Scientist: The target is TsaE, a tRNA threonylcarbamoyladenosine biosynthesis protein from Granulosicoccus sp., and the binder is a nanobody, numbered straight along its chain.

Target: MHRLGILLADVLPRPSLVTLSGELGAGKSVLARSIIHALGYTGRVKSPTYTLLESYDTVDAKGNSWQIAHMDLFRLTDPEELDYLGFDDVIRDHDLVLVEWPDKGGDRIPAAHLHIEIRYAGEDSRRVVFTVP

Starting nanobody: QVQLQESGGGLVQSGGSLRLSCAASRNISNILLMGWYRQAPGNQRELVASILLGARIKYVDSVKGRFTISRDIAENTVYLQMNSLNPEDTAVYYCKGIRIEGEDGYEYWGKGTQVTVSS

Predicted structure:
Amino acid sequence: MHRLGILLADVLPRPSLVTLSGELGAGKSVLARSIIHALGYTGRVKSPTYTLLESYDTVDAKGNSWQIAHMDLFRLTDPEELDYLGFDDVIRDHDLVLVEWPDKGGDRIPAAHLHIEIRYAGEDSRRVVFTVP
Amino acid sequence: QVQLQESGGGLVQSGGSLRLSCAASRNISNILLMGWYRQAPGNQRELVASILLGARIKYVDSVKGRFTISRDIAENTVYLQMNSLNPEDTAVYYCKGIRIEGEDGYEYWGKGTQVTVSS
């Protein structure tokens, strides 16, 4: 997970929407935090499970500024809530948008630049599957 | 273990074209990214072009419209077509691959191929 986040930070398009799926506790938030840290954030990455959205302003190792949004839709009850939260503005205004539990957002979630599924693959192992929707 | 081998470098006059190839030693499953980087003397290695999952393509601004990256999945090969070359494109060009195994990523580099553009 940690090395993978560093590698992804180097290769993600700018701007991009990245969606993360997997069972509770599979590692979605761990990977999201790793990407945020790899893009230059040094503070504590808070879980957006209750707030729905956390934002970060970072500077990467090459000196590029990044506006990062990290969203967790686990507690979203209706996709229409994304309209009231200004999700379209979030997509427009950020260099990277990381969305956990994208299915909760229904049709409001546009096609991602990268979808990441994290599965359990045994007692202590994970398998990460990448697709471009 | 995967090994990457570049070919197609050489000396070319300004305005000319070259096509670089990068072949993998065997069929590679679970490839996240294939791409090209370059390093001129005295500089750090920089991204030139990459393909994420065979679909999302990225170029550094200085090569947009002149270079084209493509991938032949059946041959395990990635290409870089370089047109309208200028002396500032002179560098060693490296092929890079990222493979996913389990929950982690593994980075692979070729040995590099020299591209020299004369004025």
């Amino acid at each position: 997970m940690h090395r993978l986040g560093i590698l992804l930070a180097d290769v993600l398009p700018r701007p991009s929407l990245v969606t993360l799926s997997g069972e509770l506790g599979a590692g979605k938030s761990v990977l999201a935090r790793s990407i945020i840290h790899a893009l230059g954030y040094t503070g504590r990455v808070k879980s957006p499970t209750y707030t729905l959205l956390e934002s970060y302003d970072t500077v990467d190792a090459k000196g590029n500024s990044w506006q990062i949004a990290h969203m967790d839709l686990f507690r979203l009850t209706d996709p229409e809530e994304l309209d009231y939260l200004g999700f379209d503005d979030v997509i427009r205004d950020h260099d990277l948008v990381l969305v956990e539990w994208p299915d909760k957002g229904g049709d409001r979630i546009p096609a991602a630049h990268l979808h990441i599924e994290i599965r359990y693959a045994g007692e202590d192992s994970r398998r990460v599957v990448f697709t471009v929707p | 273990q995967v090994q990457l081998q570049e070919s197609g470098g050489g000396l070319v006059q300004s305005g000319g074209s070259l096509r670089l190839s990068c072949a993998a030693s065997r069929n590679i499953s679970n490839i996240l990214l294939m791409g090209w980087y370059r390093q001129a003397p005295g500089n750090q290695r920089e991204l030139v072009a990459s393909i994420l999952l065979g679909a999302r393509i990225k170029y550094v601004d200085s090569v947009k419209g002149r270079f084209t990256i493509s991938r032949d999945i059946a041959e395990n090969t990635v290409y870089l077509q370089m047109n309208s070359l200028n002396p500032e494109d002179t560098a060693v060009y490296y092929c890079k691959g990222i493979r996913i195994e389990g929950e982690d990523g593994y980075e692979y580099w070729g040995k590099g191929t020299q591209v020299t553009v004369s004025s």

How does it sit?

Colleague: Every structure and outcome here is computed, with nothing measured. The nanobody covers a target helix carrying Arg3, Leu7, Asp10 and Val11, along with nearby strand residues including Phe130. CDR1 touches both, CDR2 reaches the loops around His113 and Val132, and CDR3 pairs backbone to backbone with Arg126 and Val128.

Scientist: The first step is K96N, in CDR3, where the lysine forms a salt bridge with the target's Asp10. What happens?

Colleague: It scores far below the starting design, and no reliable pose emerges. Asparagine is shorter and neutral, so losing the charge pair is the likely cost. Lys96 stays.

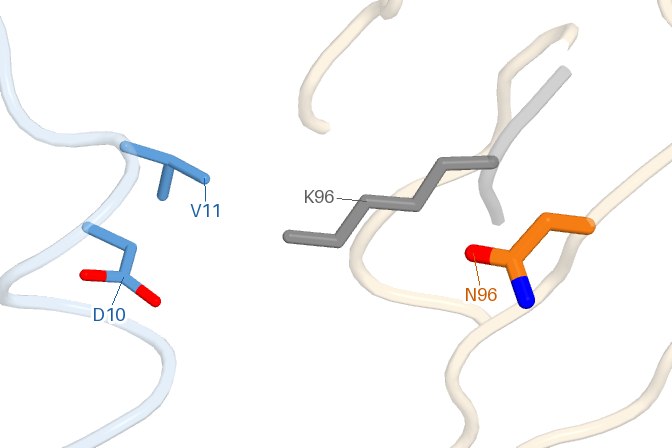
K96N near the target's Asp10 and Val11, with the old side chain gray, the new one orange and target residues blue. Dashes in these pictures mark polar contacts in a single prediction; only those that persist from model to model count as bonds in the text.

Scientist: Glu103, also in CDR3, rests against the target's Arg126 and shares a backbone hydrogen bond with it. What about E103Q?

Colleague: The ranking hardly moves, so glutamate remains. Glutamine preserves both contacts and adds a hydrogen bond to the Arg126 backbone, suggesting that the negative charge matters little.

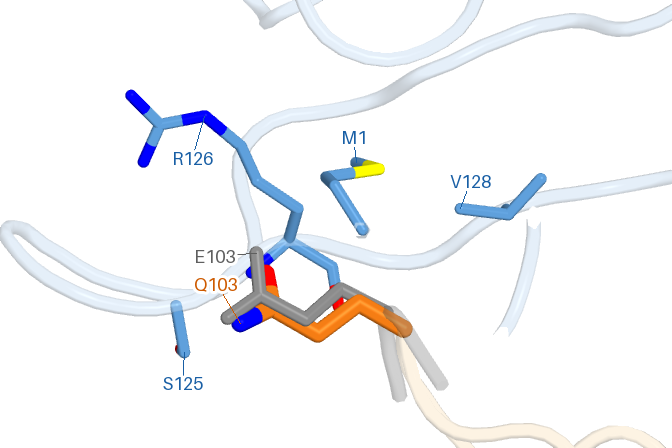
E103Q with the target's Met1, Arg126 and Val128.

Scientist: And I100F, where CDR3 meets the target's Phe130?

Colleague: That is predicted to weaken binding and is dropped. The complex has no dependable pose, so I can only infer that the ring is too bulky there.

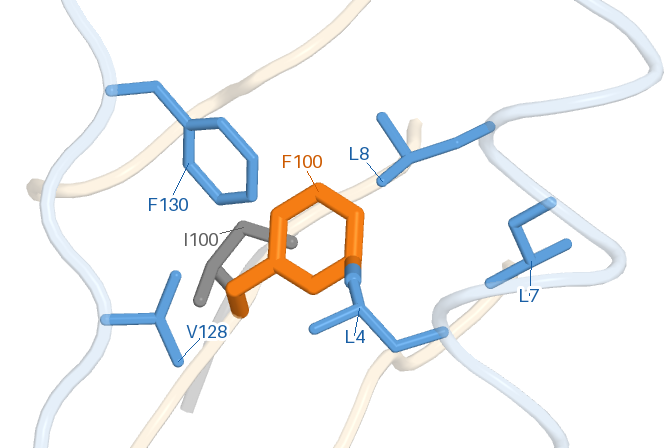
I100F among the target's Leu4, Leu7, Val128 and Phe130.

Scientist: In CDR2, Arg56 hydrogen-bonds to the backbone of the target's Ala112 and His113, and lies against His113 and Val132. How does R56F fare?

Colleague: It scores about level and isn't adopted. Phenylalanine trades the hydrogen bonds for contact with Pro13, while the binder's Tyr37 loses its bond to Asp10 and its Leu53 leaves Thr131. Gains and losses may cancel.

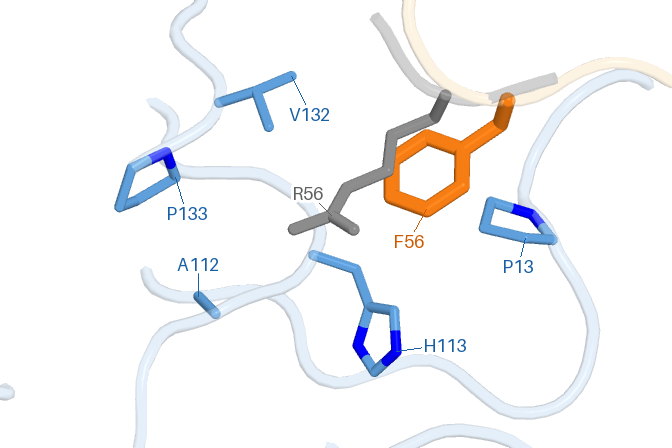
R56F beside the target's Pro13, His113 and Val132.

Scientist: Leu32 in CDR1 also touches the target's Phe130. What does L32V do?

Colleague: It ranks far lower, with no trustworthy pose, so leucine stays. Valine is a carbon shorter and may fail to reach the ring.

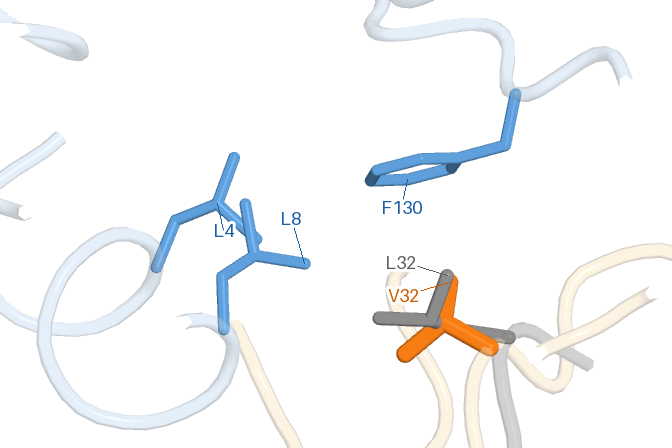
L32V near the target's Leu4, Leu8 and Phe130.

Scientist: Then L53W? That CDR2 leucine lies across the target's Phe130, Thr131 and Val132.

Colleague: Binding is predicted to weaken sharply, and the replacement is discarded. The binder's placement becomes uncertain, perhaps because tryptophan cannot fit where leucine does.

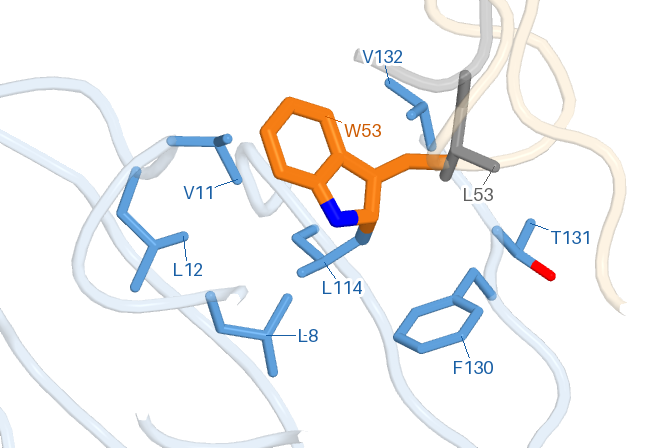
L53W with the target's Phe130, Thr131 and Val132.

Scientist: Back at Arg56, with its bonds to the target's 112–113 backbone and its contacts with His113 and Val132, what about R56L?

Colleague: It scores above the start and becomes the working design. Leucine settles against Pro13 and His113. The binder's Lys58 gains a bond to the Asp10 backbone and contact with Val11, though its Glu107 leaves Leu7. Since phenylalanine brings no gain, leucine's size and shape probably matter as well as its nonpolar character.

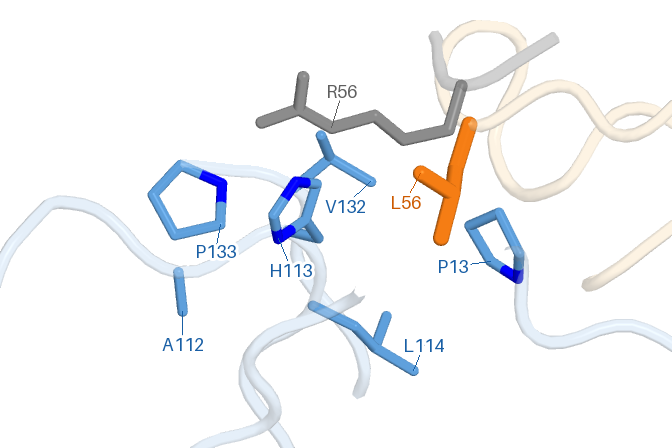
R56L beside the target's Pro13, His113 and Val132.

Scientist: The next step combines L52I, E103Y and E107F. Leu52 in CDR2 only grazes the target's Leu8, Val11, Leu114 and Val132. Glu103 pairs with Arg126, and Glu107 in CDR3 now has a salt bridge to Arg3.

Colleague: Together they rank far lower, and none is kept. No convincing pose forms. Phenylalanine cannot make the salt bridge, which could contribute, but the blame can't be pinned on one replacement.

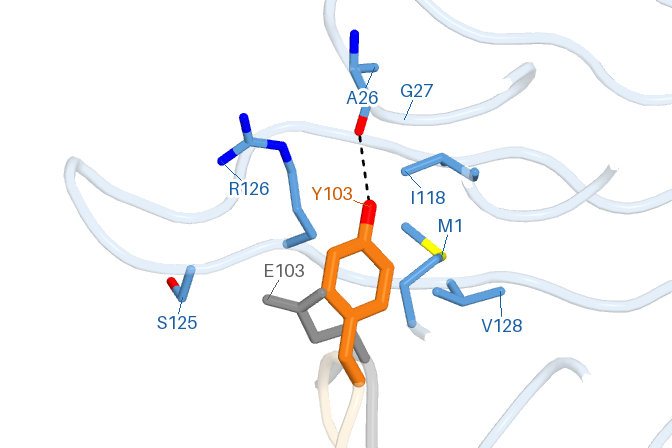
E103Y near the target's Met1, Arg126 and Val128.

Scientist: Lys58 in CDR2 bonds to the backbone of the target's Asp10 and Leu12 and touches Val11. Does K58N matter?

Colleague: Predicted binding is essentially unchanged, and lysine is retained. Asparagine bonds to the Val11 backbone and touches Pro13, so a neutral hydrogen-bond donor seems to serve as well.

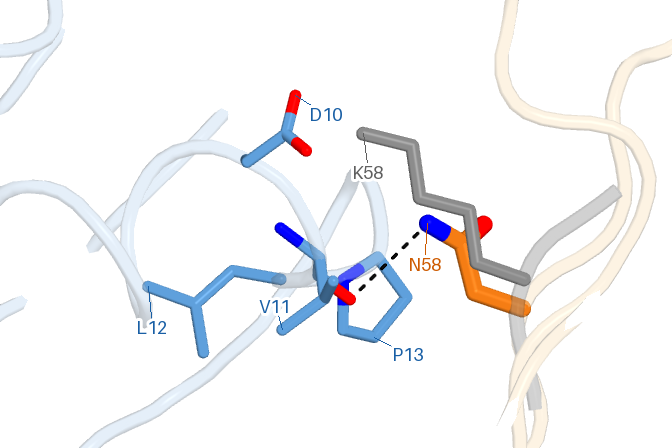
K58N beside the target's Asp10, Val11, Leu12 and Pro13.

Scientist: What about L33V, where CDR1 sits on the target's Val11?

Colleague: That is predicted to strengthen binding greatly, and it joins the working design. Valine still touches Val11, and the binder's Glu107 regains Leu7. The smaller side chain may let the helix sit closer, though the contacts alone don't explain so large a gain.

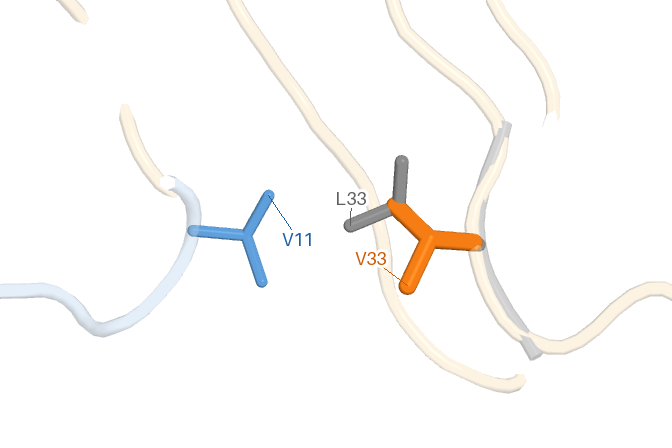
L33V against the target's Val11.

Scientist: Now V33I, L56V and E103I together. On the target, Val33 touches Val11, Leu56 touches Pro13 and His113, and Glu103 pairs with Arg126.

Colleague: This set scores below the working design and is left behind. Ile33 keeps Val11, but Val56 loses His113. Ile103 lies against Met1, Arg126 and Val128 without the backbone bond, and the binder's Lys58 loses its packing against Leu12. Any of these losses might be responsible.

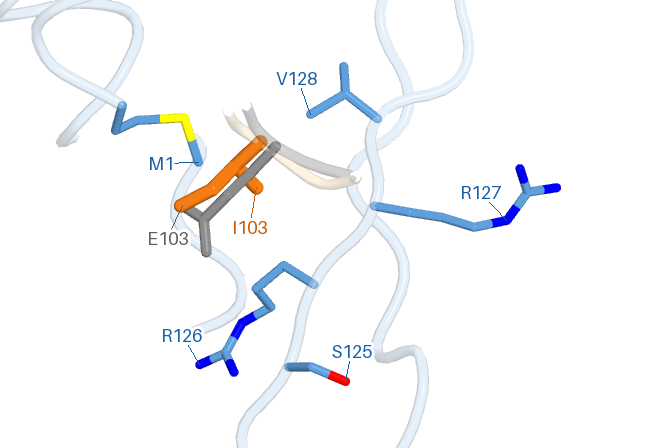
E103I with the target's Met1, Arg126 and Val128.

Scientist: How about V33Y, G102W and E103Y? Val33 is on the target's Val11, while Gly102 and Glu103 make the backbone bonds to Val128 and Arg126.

Colleague: The trio ranks much lower and isn't carried forward. Tyr33 still meets Val11, and Trp102 keeps its bond while reaching Ala121, but Tyr103 only leans on Arg126. Elsewhere, gains such as a salt bridge from the binder's Asp104 to Arg3 come with losses, including Tyr37's bond to Asp10. Three large rings may shift the whole fit.

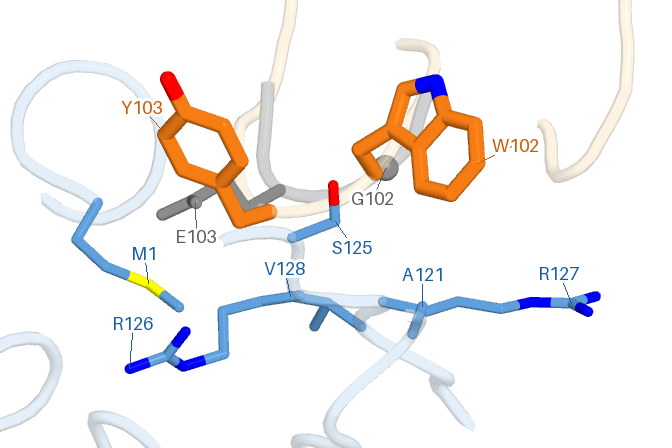
E103Y and G102W near the target's Ala121, Arg126 and Val128.

Scientist: Next come L52I, I100V and G105A. Leu52 now touches the target's Leu114, Ile100 touches Phe130, and Gly105 in CDR3 just brushes Arg3 and Leu7.

Colleague: The result scores above the working design, and all three are kept. Ile52 adds Val11 while holding Leu114, Val100 stays on Phe130, and Ala105 fits against Arg3 and Leu4. Small adjustments plausibly fill gaps along the helix, though the credit belongs to the group.

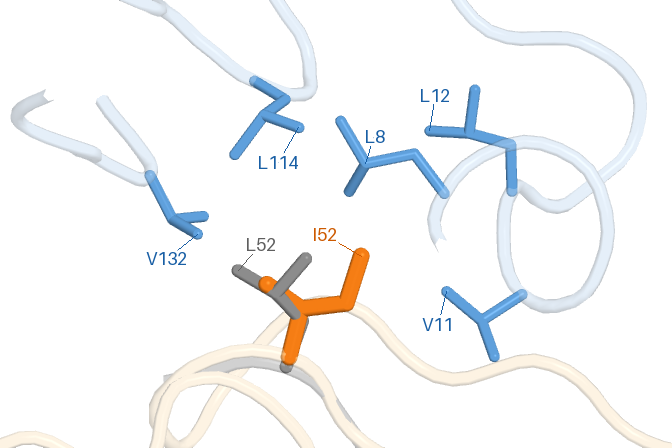
L52I among the target's Leu8, Val11 and Leu114.

Scientist: Glu103 now has backbone bonds and packing with both Met1 and Arg126 of the target. What does E103D change?

Colleague: It ranks about the same, so Glu103 stays. Aspartate reproduces all those contacts. As with glutamine, this suggests that the backbone pairing matters more than the exact polar side chain.

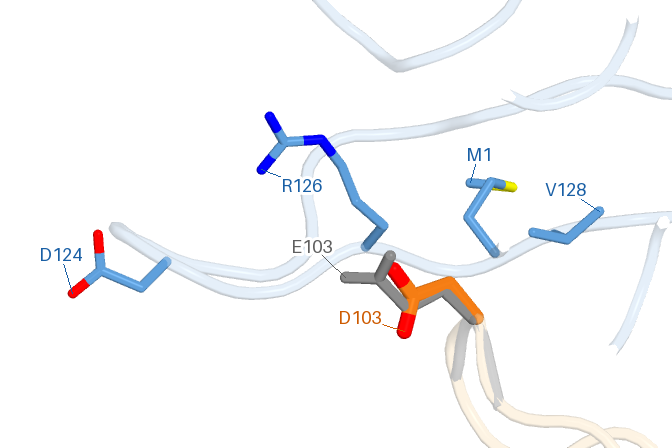
E103D near the target's Met1, Asp124 and Arg126.

Scientist: And L53M, I98M and V100Y? Leu53 spans the target's Phe130 to Val132, Ile98 in CDR3 rests on Leu7, and Val100 on Phe130.

Colleague: They are predicted to weaken binding considerably, and the working design stands. Met53 loses Thr131, Met98 keeps Leu7, and Tyr100 spreads over Leu4, Val128 and Phe130, while the binder's Ile52 leaves Leu114. Crowding at position 100 would echo the phenylalanine result, but the methionines could also contribute.

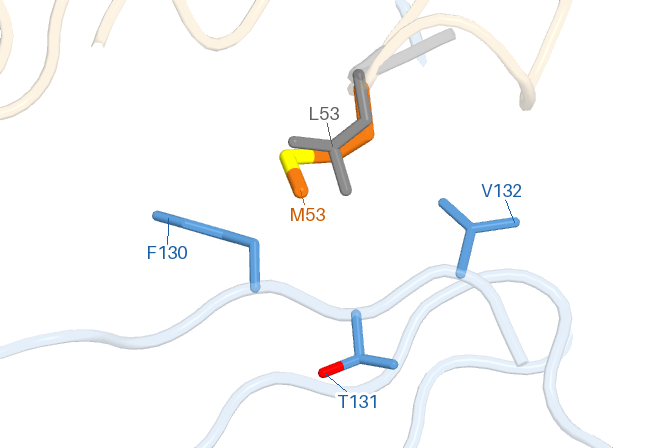
L53M beside the target's Phe130, Thr131 and Val132.

Scientist: Consider L32G, I57T and I98S. Leu32 touches the target's Phe130, Ile57 in CDR2 skims Pro13, and Ile98 sits on Leu7.

Colleague: That combination ranks lower and is set aside. Gly32 makes no lasting contact, Thr57 still only skims Pro13, and Ser98 remains on Leu7. Neighbors pick up some nonpolar contacts, but the binder's Glu107 loses Arg3 and Leu7, and its Arg45 loses a bond to Lys62. Stripping nonpolar cover from Phe130 and Leu7 is a plausible cause.

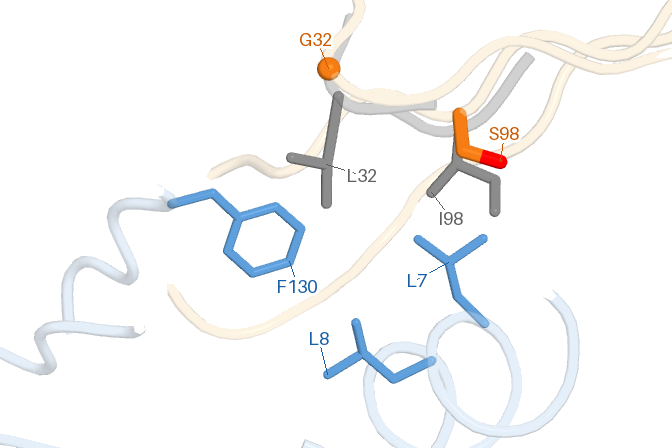
I98S and L32G near the target's Leu7, Leu8 and Phe130.

Scientist: What about K58E? The lysine bonds to the backbone of the target's Asp10 and Leu12 and lies along Val11, Leu12 and Pro13.

Colleague: It scores far below the working design, so lysine stays. Glutamate keeps only Pro13, and the binder's Arg45 and Ile52 lose Lys62 and Leu114, respectively. Unlike lysine or asparagine, it cannot donate hydrogen bonds to backbone carbonyls, and the target's Asp10 may repel it.

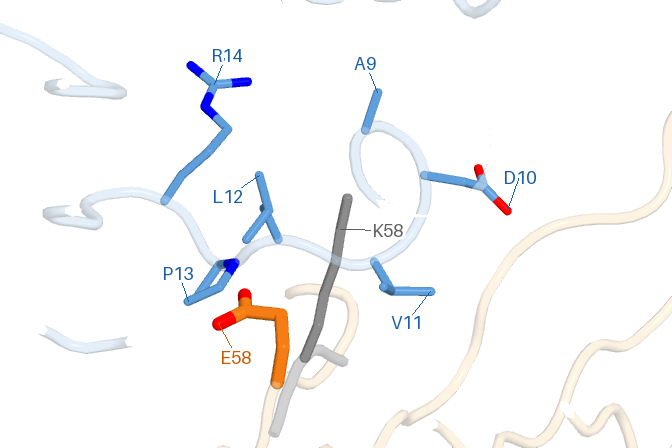
K58E beside the target's Asp10, Leu12, Pro13 and Arg14.

Scientist: So which design is best overall?

Colleague: The one carrying L33V, L52I, R56L, I100V and G105A. It ranks far higher than the start, with a confidently predicted interface.

Final nanobody: QVQLQESGGGLVQSGGSLRLSCAASRNISNILVMGWYRQAPGNQRELVASIILGALIKYVDSVKGRFTISRDIAENTVYLQMNSLNPEDTAVYYCKGIRVEGEDAYEYWGKGTQVTVSS

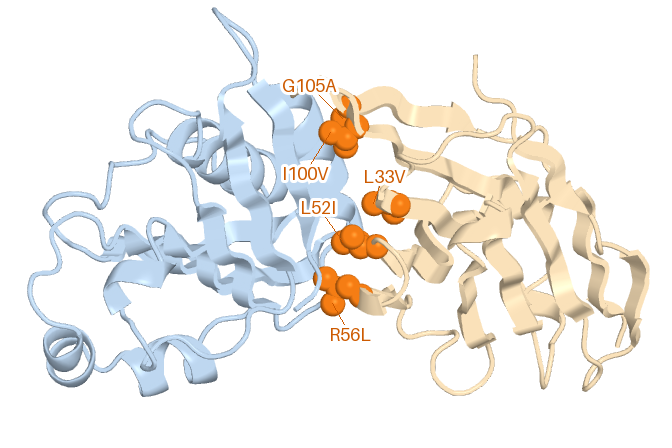
The final complex, with the target pale blue, the binder pale orange and side chains that differ from the start as orange spheres.

Scientist: What does this target want from a binder?

Colleague: The predictions favor closely fitted aliphatic side chains. Around the target's Phe130, that means leucine at binder positions 32 and 53 and valine or isoleucine at 100. Along the helix, Val33 suits the target's Val11, with Ile52, Ile98 and Ala105 completing the cover. Leu56 suits the target's Pro13 and His113.

On the polar side, they favor a hydrogen-bond donor at binder position 58 and backbone pairing through Gly102 and a polar residue at 103. In the best design, the binder's Tyr37 bonds to Asp10 and its Glu107 pairs with Arg3. Lys96 is worth keeping, although its salt bridge is not among the final contacts. The things to avoid are large rings at 53 or 100, a shorter side chain at 32, asparagine at 96 and a negative charge at 58.